Design review of a minibinder against a Caballeronia helix-turn-helix protein

The target is a helix-turn-helix domain-containing protein from an unclassified Caballeronia: MSYLIYLARGDPLNERYLEQIAAAGFQFHPDDLYFESACCSTAAAQRPGLQRAVRHLWPADALIVVGLNALGNCVPDALTTLRAIELEGAATICLAPNRERFSAIGGGALIESLELVVDFERVVRTFRGRHSHETASLRGSKSGRPFSMTESDQAQALLALSNGWTVSQVARDFNTSRQTIMRLRRGASGCEHSASNNVLDPASERSTRVELAE

The starting design is a 63-residue minibinder: SERRRRRRLRRRFGRTIRRILRKYRGMIRNVDTVEDEDTIYFFMSDGSVMALSNEGVEKIKLR

Here is the predicted structure of the unmutated complex.
């Protein structure tokens, strides 16, 4: 088990952080120091230092960081990084919030808590949008939900697609249109080039992701 | 070196390592390798050992 240290390049406090890490009893090899040149506003996936550090993690290793902003540019982005570290069997140790003590950031409980925060923020935005529609509707119409699927249904539909179910099968099972399922899949892919070039590609429909959970 | 060996084995068995870590969450004390072997040893909290190699996963009793 090793401690990998991830720091911002040029931070004047880096030497102090390294002294605090050593004083706390975390022994580390100089080759396990990773310095980031990317700006803190950069998404985690675009931070070459962070990506190298995560790729070098071994099961039971720990990544030591200063603040959750080292892991991403927002809570959802940092959560993605935390999940990637957990997937490697490693832990995250953070010098935050008071910068005087290390806190272990790890295990499913913290990740589940951050998931609840992200979901809370999403739900609040949805209510604001629905509330605005209700206000407009009170001027001359009635209420009605434009969506046929809950977030839980959407997640299950995406899982079914990843397991090799066709768009038509998923649409029937969730009592919705094929267009709704296709829109859901396109939004989840996160790749605009694939969405524009991949209309009902048989390889795309047969793309059964082999889950390592098997 | 150990770092090079770990990177090679992680690239080769990465999906299977992640599957084992997920299935046995909280039951793995340590994961280690031996020089000149392409085998990954998972030391379980009950004292058993699992070995992952090109031949698959097997459980080993320690004496």
């Amino acid at each position: 088990m090793s401690y990998l240290i991830y720091l911002a390049r040029g931070d004047p406090l880096n030497e102090r952080y390294l002294e605090q890490i050593a004083a706390a009893g975390f022994q580390f090899h100089p080759d396990d120091l990773y310095f980031e040149s990317a700006c803190c506003s950069t998404a985690a996936a675009q931070r070459p230092g962070l990506q190298r550090a995560v790729r070098h993690l071994w099961p039971a290793d720990a990544l030591i960081v200063v603040g959750l902003n080292a892991l991403g540019n927002c809570v959802p982005d940092a959560l993605t990084t935390l999940r990637a570290i957990e997937l490697e069997g490693a832990a995250t140790i953070c010098l935050a919030p008071n910068r005087e003590r290390f806190s272990a950031i790890g295990g499913g409980a913290l990740i589940e808590s951050l998931e609840l925060v992200v979901d809370f923020e999403r739900v609040v935005r949805t209510f604001r949008g629905r509330h605005s529609h209700e206000t407009a509707s009170l001027r001359g119409s009635k209420s009605g939900r434009p969506f046929s699927m809950t977030e839980s249904d959407q997640a299950q539909a995406l899982l079914a697609l990843s397991n090799g179910w066709t768009v038509s099968q998923v649409a029937r099972d969730f009592n919705t249109s094929r267009q709704t399922i296709m829109r859901l899949r396109r939004g989840a892919s996160g790749c605009e080039h694939s969405a524009s070039n991949n209309v009902l590609d048989p390889a795309s429909e047969r793309s059964t992701r082999v889950e390592l959970a098997e | 070196s150990e770092r090079r060996r770990r990177r090679r084995l992680r690239r080769r068995f990465g999906r299977t390592i992640r599957r084992i870590l997920r299935k046995y969450r909280g039951m793995i004390r340590n994961v280690d390798t031996v020089e000149d072997e392409d085998t990954i040893y998972f030391f379980m909290s009950d004292g058993s050992v699992m070995a992952l190699s090109n031949e698959g996963v097997e459980k080993i009793k320690l004496r």

The site includes a target loop running through Leu57, Trp58, Pro59 and Ala60, preceded by helical Val54, Arg55 and His56. The target also contributes Leu87, Glu88 and Gly89 at the end of another helix, the stretch holding His29, Asp31, Asp32 and Tyr34, and its N-terminal Met1.

Every structure and outcome here is computed, with nothing measured. Each variant is made from the template, meaning the best design so far, and all substitutions are in the binder. The first template is the starting design, which the prediction cannot place reliably on the target.

The variant with R3H and R10I in the first helix and T33V in a loop is disfavored by the calculation. It gives up two positive charges and adds hydrophobic surface. Neither design docks convincingly, so no contacts explain the difference.

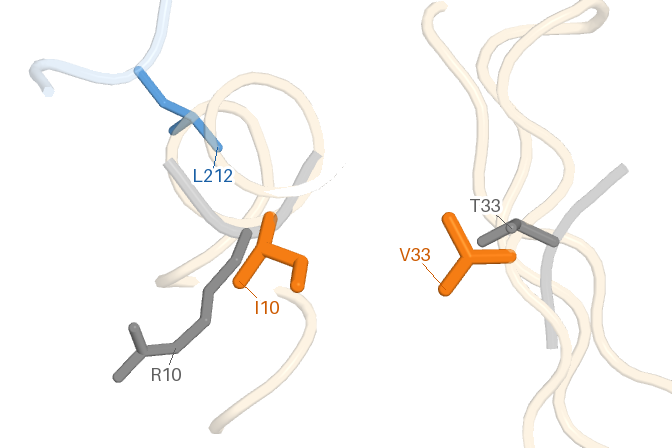
R10I and T33V are shown with target Leu212, with old side chains in gray, new ones in orange and the target in blue. In every panel, a dashed line is a polar contact in that particular model; the discussion ignores those that don't recur across predictions.

Combining I17K and L21M in the first helix with I40V in the second strand is predicted to be harmful. A charge replaces one hydrophobic side chain and two others change shape, while the binder's placement stays uncertain.

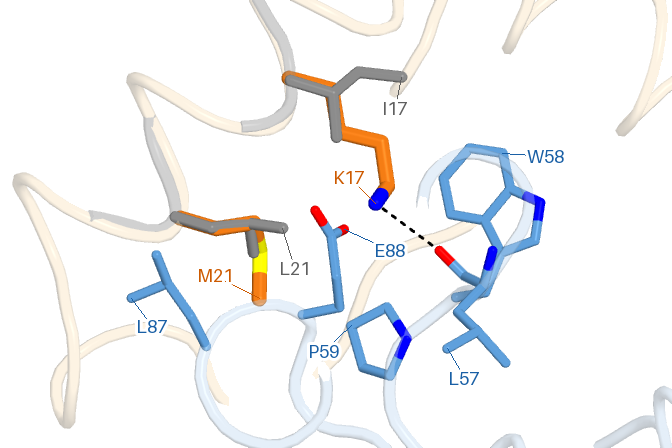
L21M and I17K are shown with target Trp58, Pro59, Leu87 and Glu88.

With L9Q and L21Y in the first helix and V31I in the first strand, the design is inferior by the score. Position 9 turns polar and the other two grow bulkier, again without a dependable interface to inspect.

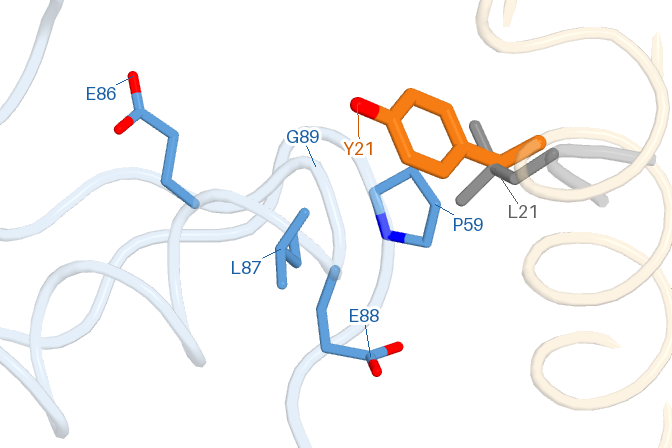
L21Y is shown with target Pro59, Leu87 and Glu88.

The calculation disfavors helical R18K together with the loop substitutions T33W, D36Y and E37D. Two swaps preserve charge and two introduce aromatic rings, but no clear binding mode emerges.

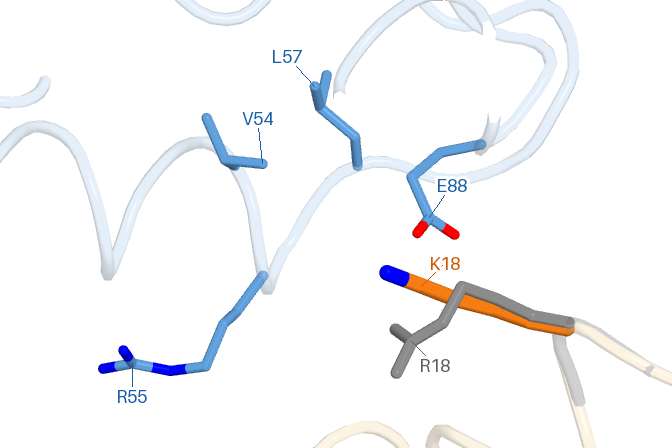
R18K is shown with target Val54, Arg55, Leu57 and Glu88.

R6Q, R15H, T16Y and R19G, all in the first helix, are jointly predicted to be harmful. They remove three arginines and introduce a glycine, which tends to loosen helices, though there is no reliable complex to support an explanation. The starting design remains the template.

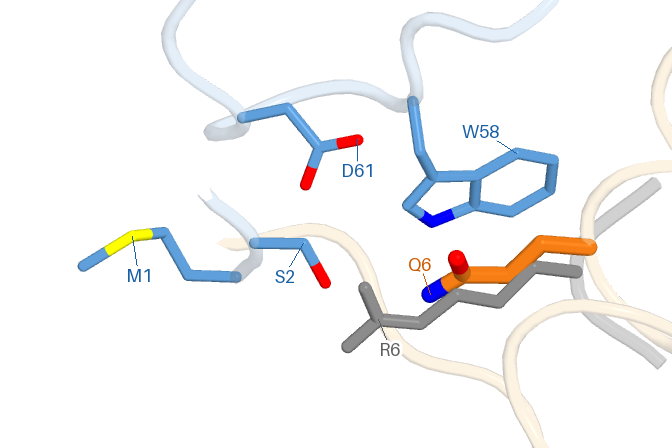
R6Q is shown with target Met1, Ser2, Trp58 and Asp61.

The variant carrying R10D and L21A in the first helix and R29E in the first strand is strongly favored by the calculation. The binder now takes a well-defined position. Its Asp10 hydrogen-bonds to target Trp58 and rests against it, Ala21 sits against target Pro59 and Glu88, and Glu29 grazes target Ala60. Alanine plausibly lets the helix approach more closely than leucine, methionine or tyrosine would, but the three substitutions share the credit. This variant becomes the template.

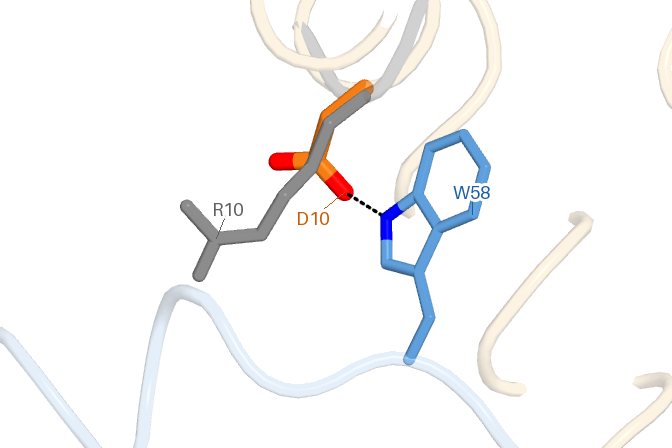
R10D is shown with target Trp58.

R6M, L9F and V31P make a variant that is far inferior by the score. In the template, all three binder positions touch target Trp58, and Val31 also meets target Pro59. Binder Arg6 adds hydrogen bonds to the target's Ser2 and His56 backbone, plus a salt bridge to its Asp61. Methionine cannot replace those polar links, and proline may distort the strand. Either could explain why the variant no longer docks reliably.

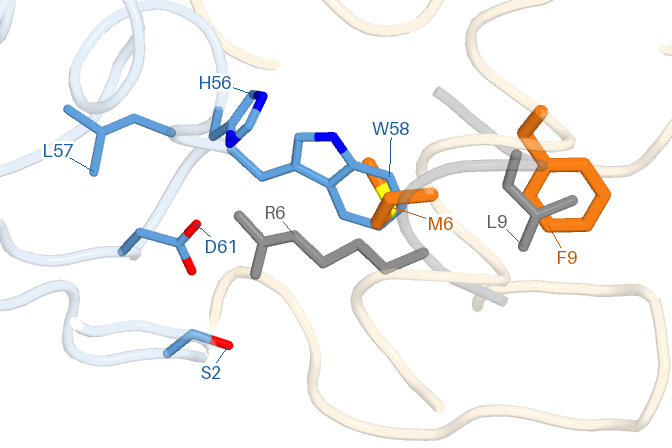
R6M and L9F are shown with target Ser2, His56, Trp58 and Asp61.

Together, R6Q, A21L and N30D are predicted to be very harmful, and the defined binding mode disappears. Glutamine cannot keep the salt bridge of binder Arg6, and leucine restores bulk where alanine fits against target Pro59. Binder Asn30 hydrogen-bonds to the backbone of target Met1, a bond that aspartate would forfeit if the amide is the donor.

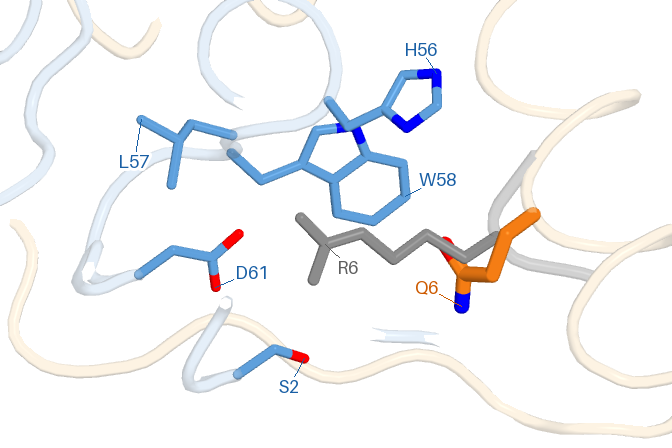
R6Q is shown with target Ser2, His56, Trp58 and Asp61.

E29R, N30P and V31G, consecutive substitutions in the first strand, are heavily disfavored. In the template this segment touches target Ala60, Met1, Trp58 and Pro59, whereas the variant has no settled position. Proline and glycine both suit strands poorly, so the damage may involve the backbone as well as the lost side chains.

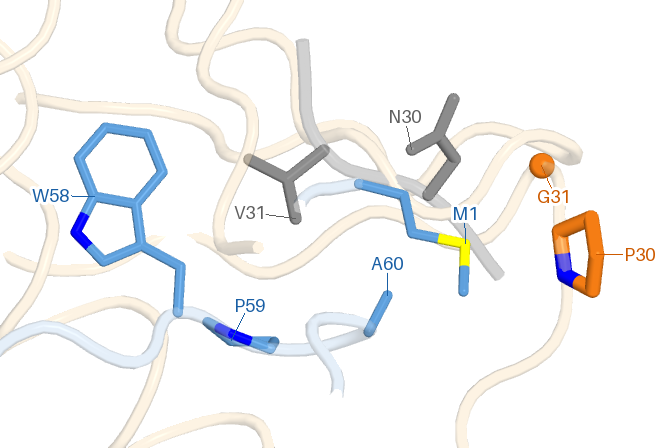
V31G and N30P are shown with target Met1, Trp58, Pro59 and Ala60.

The combination of D10K, G14Q and K23E in the first helix is predicted to be very helpful. Binder Lys10 still lies against target Trp58, but exchanges the aspartate's hydrogen bond for bonds to the backbone of target Arg55 and Leu57 and a salt bridge with target Glu88. Lysine seems well suited here, with a hydrocarbon stem for the ring and a charged tip for the oxygens nearby. Binder Gln14 only brushes target Glu88, and position 23 makes no lasting contact before or after.

Elsewhere, binder Arg18 gains contact with target Leu87 and binder Arg25 pairs with target Glu86, while binder Arg6 loses its hydrogen bonds and salt bridge. The contacts point to Lys10, although its effect is not isolated. All three substitutions pass into the new template.

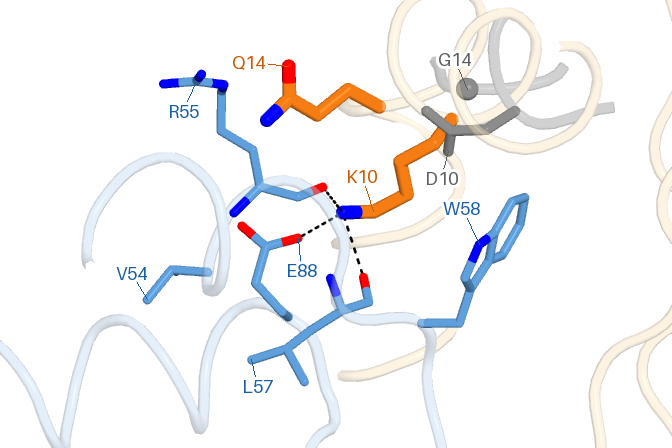
D10K and G14Q are shown with target Arg55, Leu57, Trp58 and Glu88.

R6T, L9Y, K10Q and R22Y leave the design far inferior by the score, with no trustworthy placement. Neutral glutamine cannot form the salt bridge from binder Lys10 to target Glu88, and threonine has less reach toward target Trp58 than arginine. Binder Leu9 has only marginal contact in the template and Arg22 has no steady partner, so the tyrosines are harder to assess.

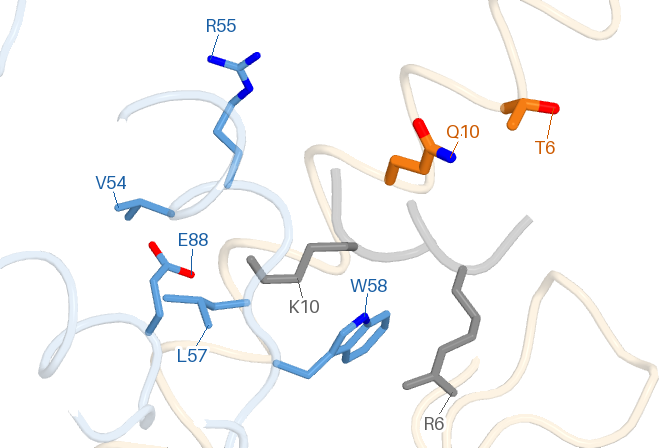
K10Q and R6T are shown with target Arg55, Leu57, Trp58 and Glu88.

A variant with R3E, E29R and V31I is strongly disfavored, and its docking becomes uncertain. Binder Arg3 forms salt bridges with target Asp31 and Asp32, which would be expected to repel a glutamate. The charge reversal at position 29 and the extra bulk of isoleucine against target Trp58 and Pro59 may also contribute.

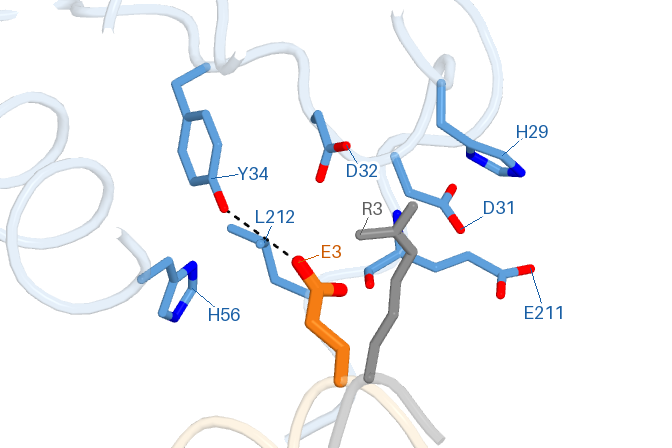
R3E is shown with target His29, Asp31 and Asp32.

R18E, A21K and I28L are predicted to be severely harmful as a group. In the template, binder Arg18 leans on target Leu87 and pairs with target Glu88, while binder Ala21 and the loop residue Ile28 both meet target Pro59. An acid facing an acid, together with a long charged chain in alanine's place, could account for the loss of a reliable complex.

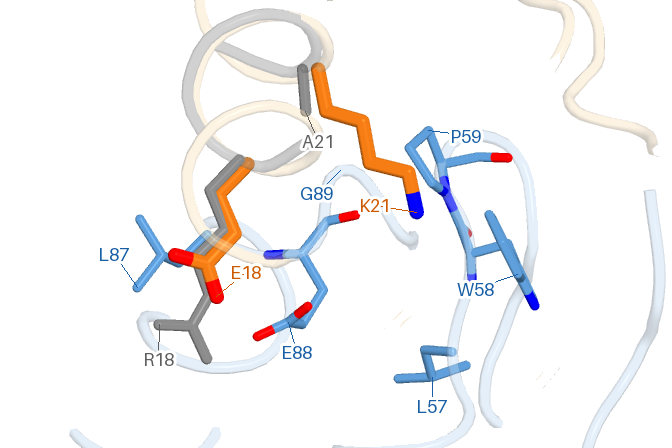
A21K and R18E are shown with target Pro59, Leu87 and Glu88.

With R3E, K10R and N30I, the variant is far inferior by the score and cannot be placed with confidence. Position 3 again loses its charge match, and isoleucine has no side-chain hydrogen bond to offer target Met1. Arginine keeps the charge of binder Lys10 but may fit the target backbone less neatly, a possibility that the accompanying substitutions leave unresolved.

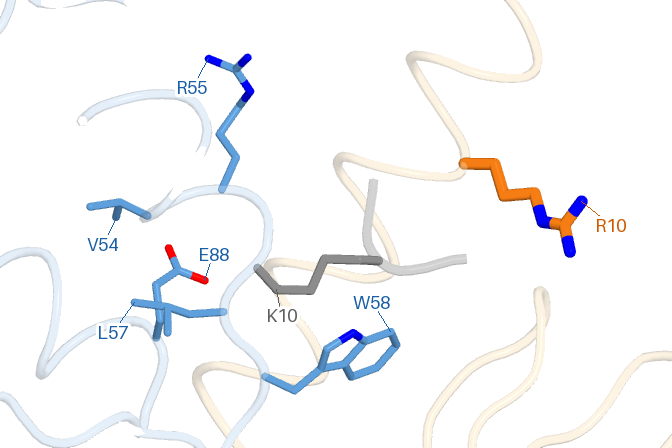
K10R is shown with target Arg55, Leu57, Trp58 and Glu88.

E2R and R4E in the first helix, with N54D and K61D in loops, are favored by the calculation. None of these positions holds a steady contact with the target before or after, so the interface does not explain the gain. The set lowers the binder's large positive charge and might ease repulsion within it. All four substitutions are carried forward in the template.

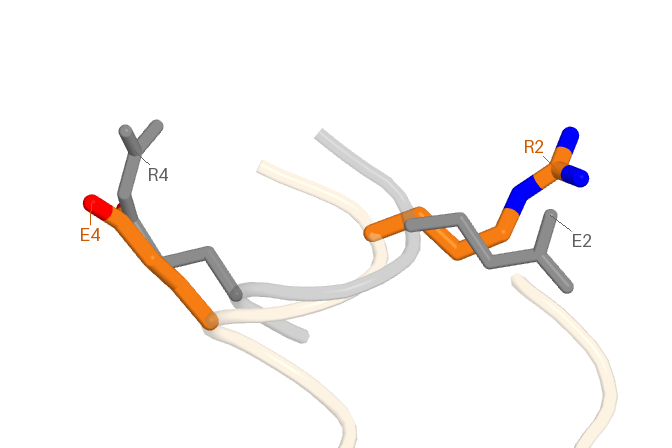
E2R and R4E are shown, with no target residue near enough to draw.

Introducing R3F, R6V and E29Q is predicted to be very harmful. In the template, binder Arg3 hydrogen-bonds to target His29 and pairs with target Asp31 and Asp32, whereas phenylalanine finds no lasting partner. Binder Val6 still touches target Trp58, and Gln29 skims target Met1 and Ala60 as glutamate does. The loss at position 3 is therefore the likeliest cause, though it is not tested alone.

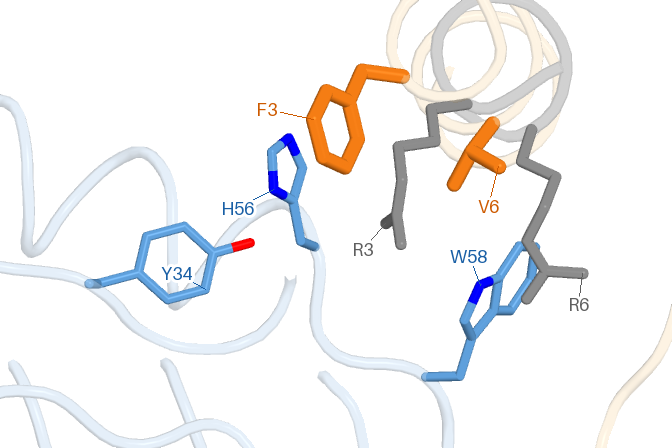
R3F and R6V are shown with target Tyr34, His56 and Trp58.

The set R18N, E29M and N30V is strongly disfavored by the calculation. Binder Asn18 only grazes target Glu88, giving up the salt bridge and the contact with target Leu87. Binder Met29 has no steady partner, and Val30 trades the hydrogen bond to target Met1 for contact with target Pro59.

The binder also shifts. Its Arg2 reaches target Ser2, His29 and Asp32, while its Arg3 releases that aspartate, its Ile28 leaves target Pro59 and its Val31 leaves target Trp58. The new contacts apparently do not make up for those lost.

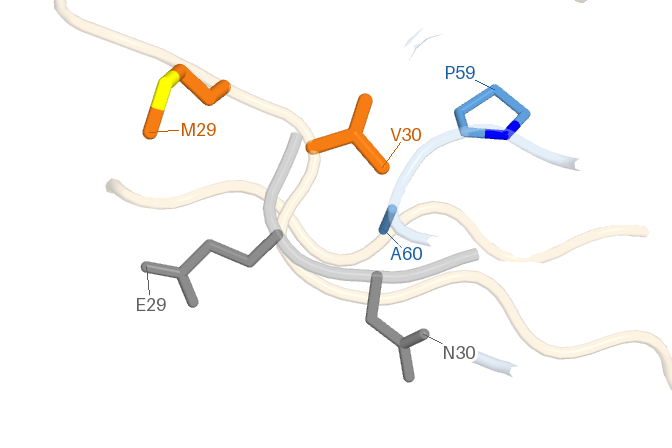
N30V and E29M are shown with target Pro59 and Ala60.

I17V, N30I and I40V give a variant that is far inferior by the score. Binder Ile17 and Ile40 both press against target Trp58, with Ile17 also covering target Pro59. Shortening both may loosen this hydrophobic cluster just as the bond from binder Asn30 is removed, and no dependable docking remains.

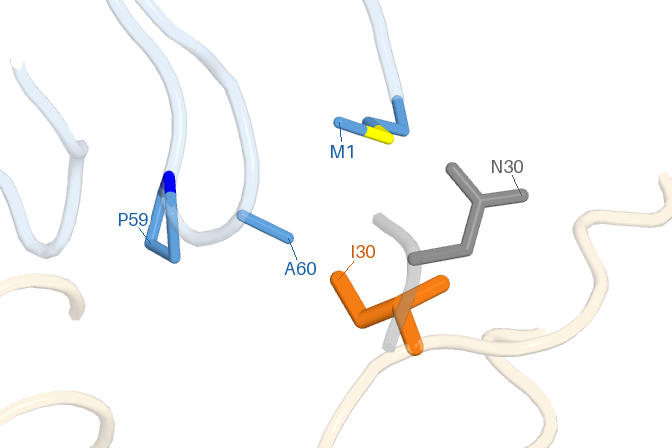
N30I is shown with target Met1, Pro59 and Ala60.

The best design overall carries E2R, R4E, R10K, G14Q, L21A, K23E, R29E, N54D and K61D. It is far superior to the start by the score and has a confidently predicted interface: SRRERRRRLKRRFQRTIRRIAREYRGMIENVDTVEDEDTIYFFMSDGSVMALSDEGVEKIDLR

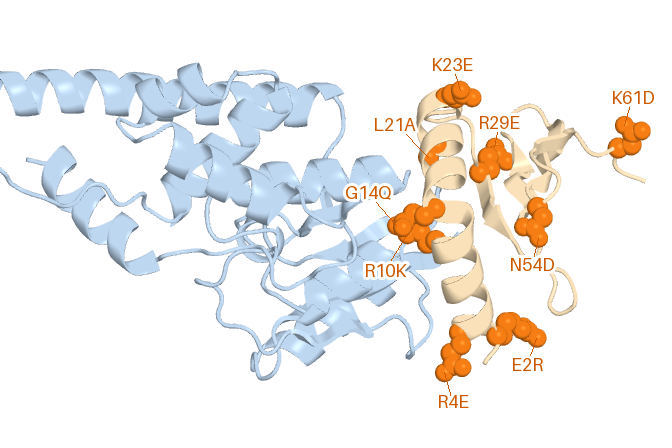
The whole final complex is shown with the target in pale blue, the binder in pale orange and side chains that differ from the start as orange spheres.

The predictions favor a binder that surrounds target Trp58 and Pro59 with closely fitting hydrophobic side chains: Ile17, Ile28, Val31, Ile40 and a small Ala21, supported by Arg6 against the tryptophan. Around this center they favor basic residues along the first helix. Binder Lys10 reaches the target's backbone and Glu88, Arg18 meets target Leu87 and Glu88, and Arg3 engages target His29, Asp31 and Asp32. Binder Arg7, which is never varied, hydrogen-bonds to target His56, and binder Asn30 holds the backbone of target Met1.

The changes to avoid, each judged only in combination with others, are acidic or neutral residues at binder positions 3 and 18, more bulk at 21, replacement of Lys10, Glu29 or Asn30, shorter side chains at 17 and 40, and proline or glycine in the first strand. Away from the interface, the predictions allow a less positive surface, provided the basic residues facing the target stay in place.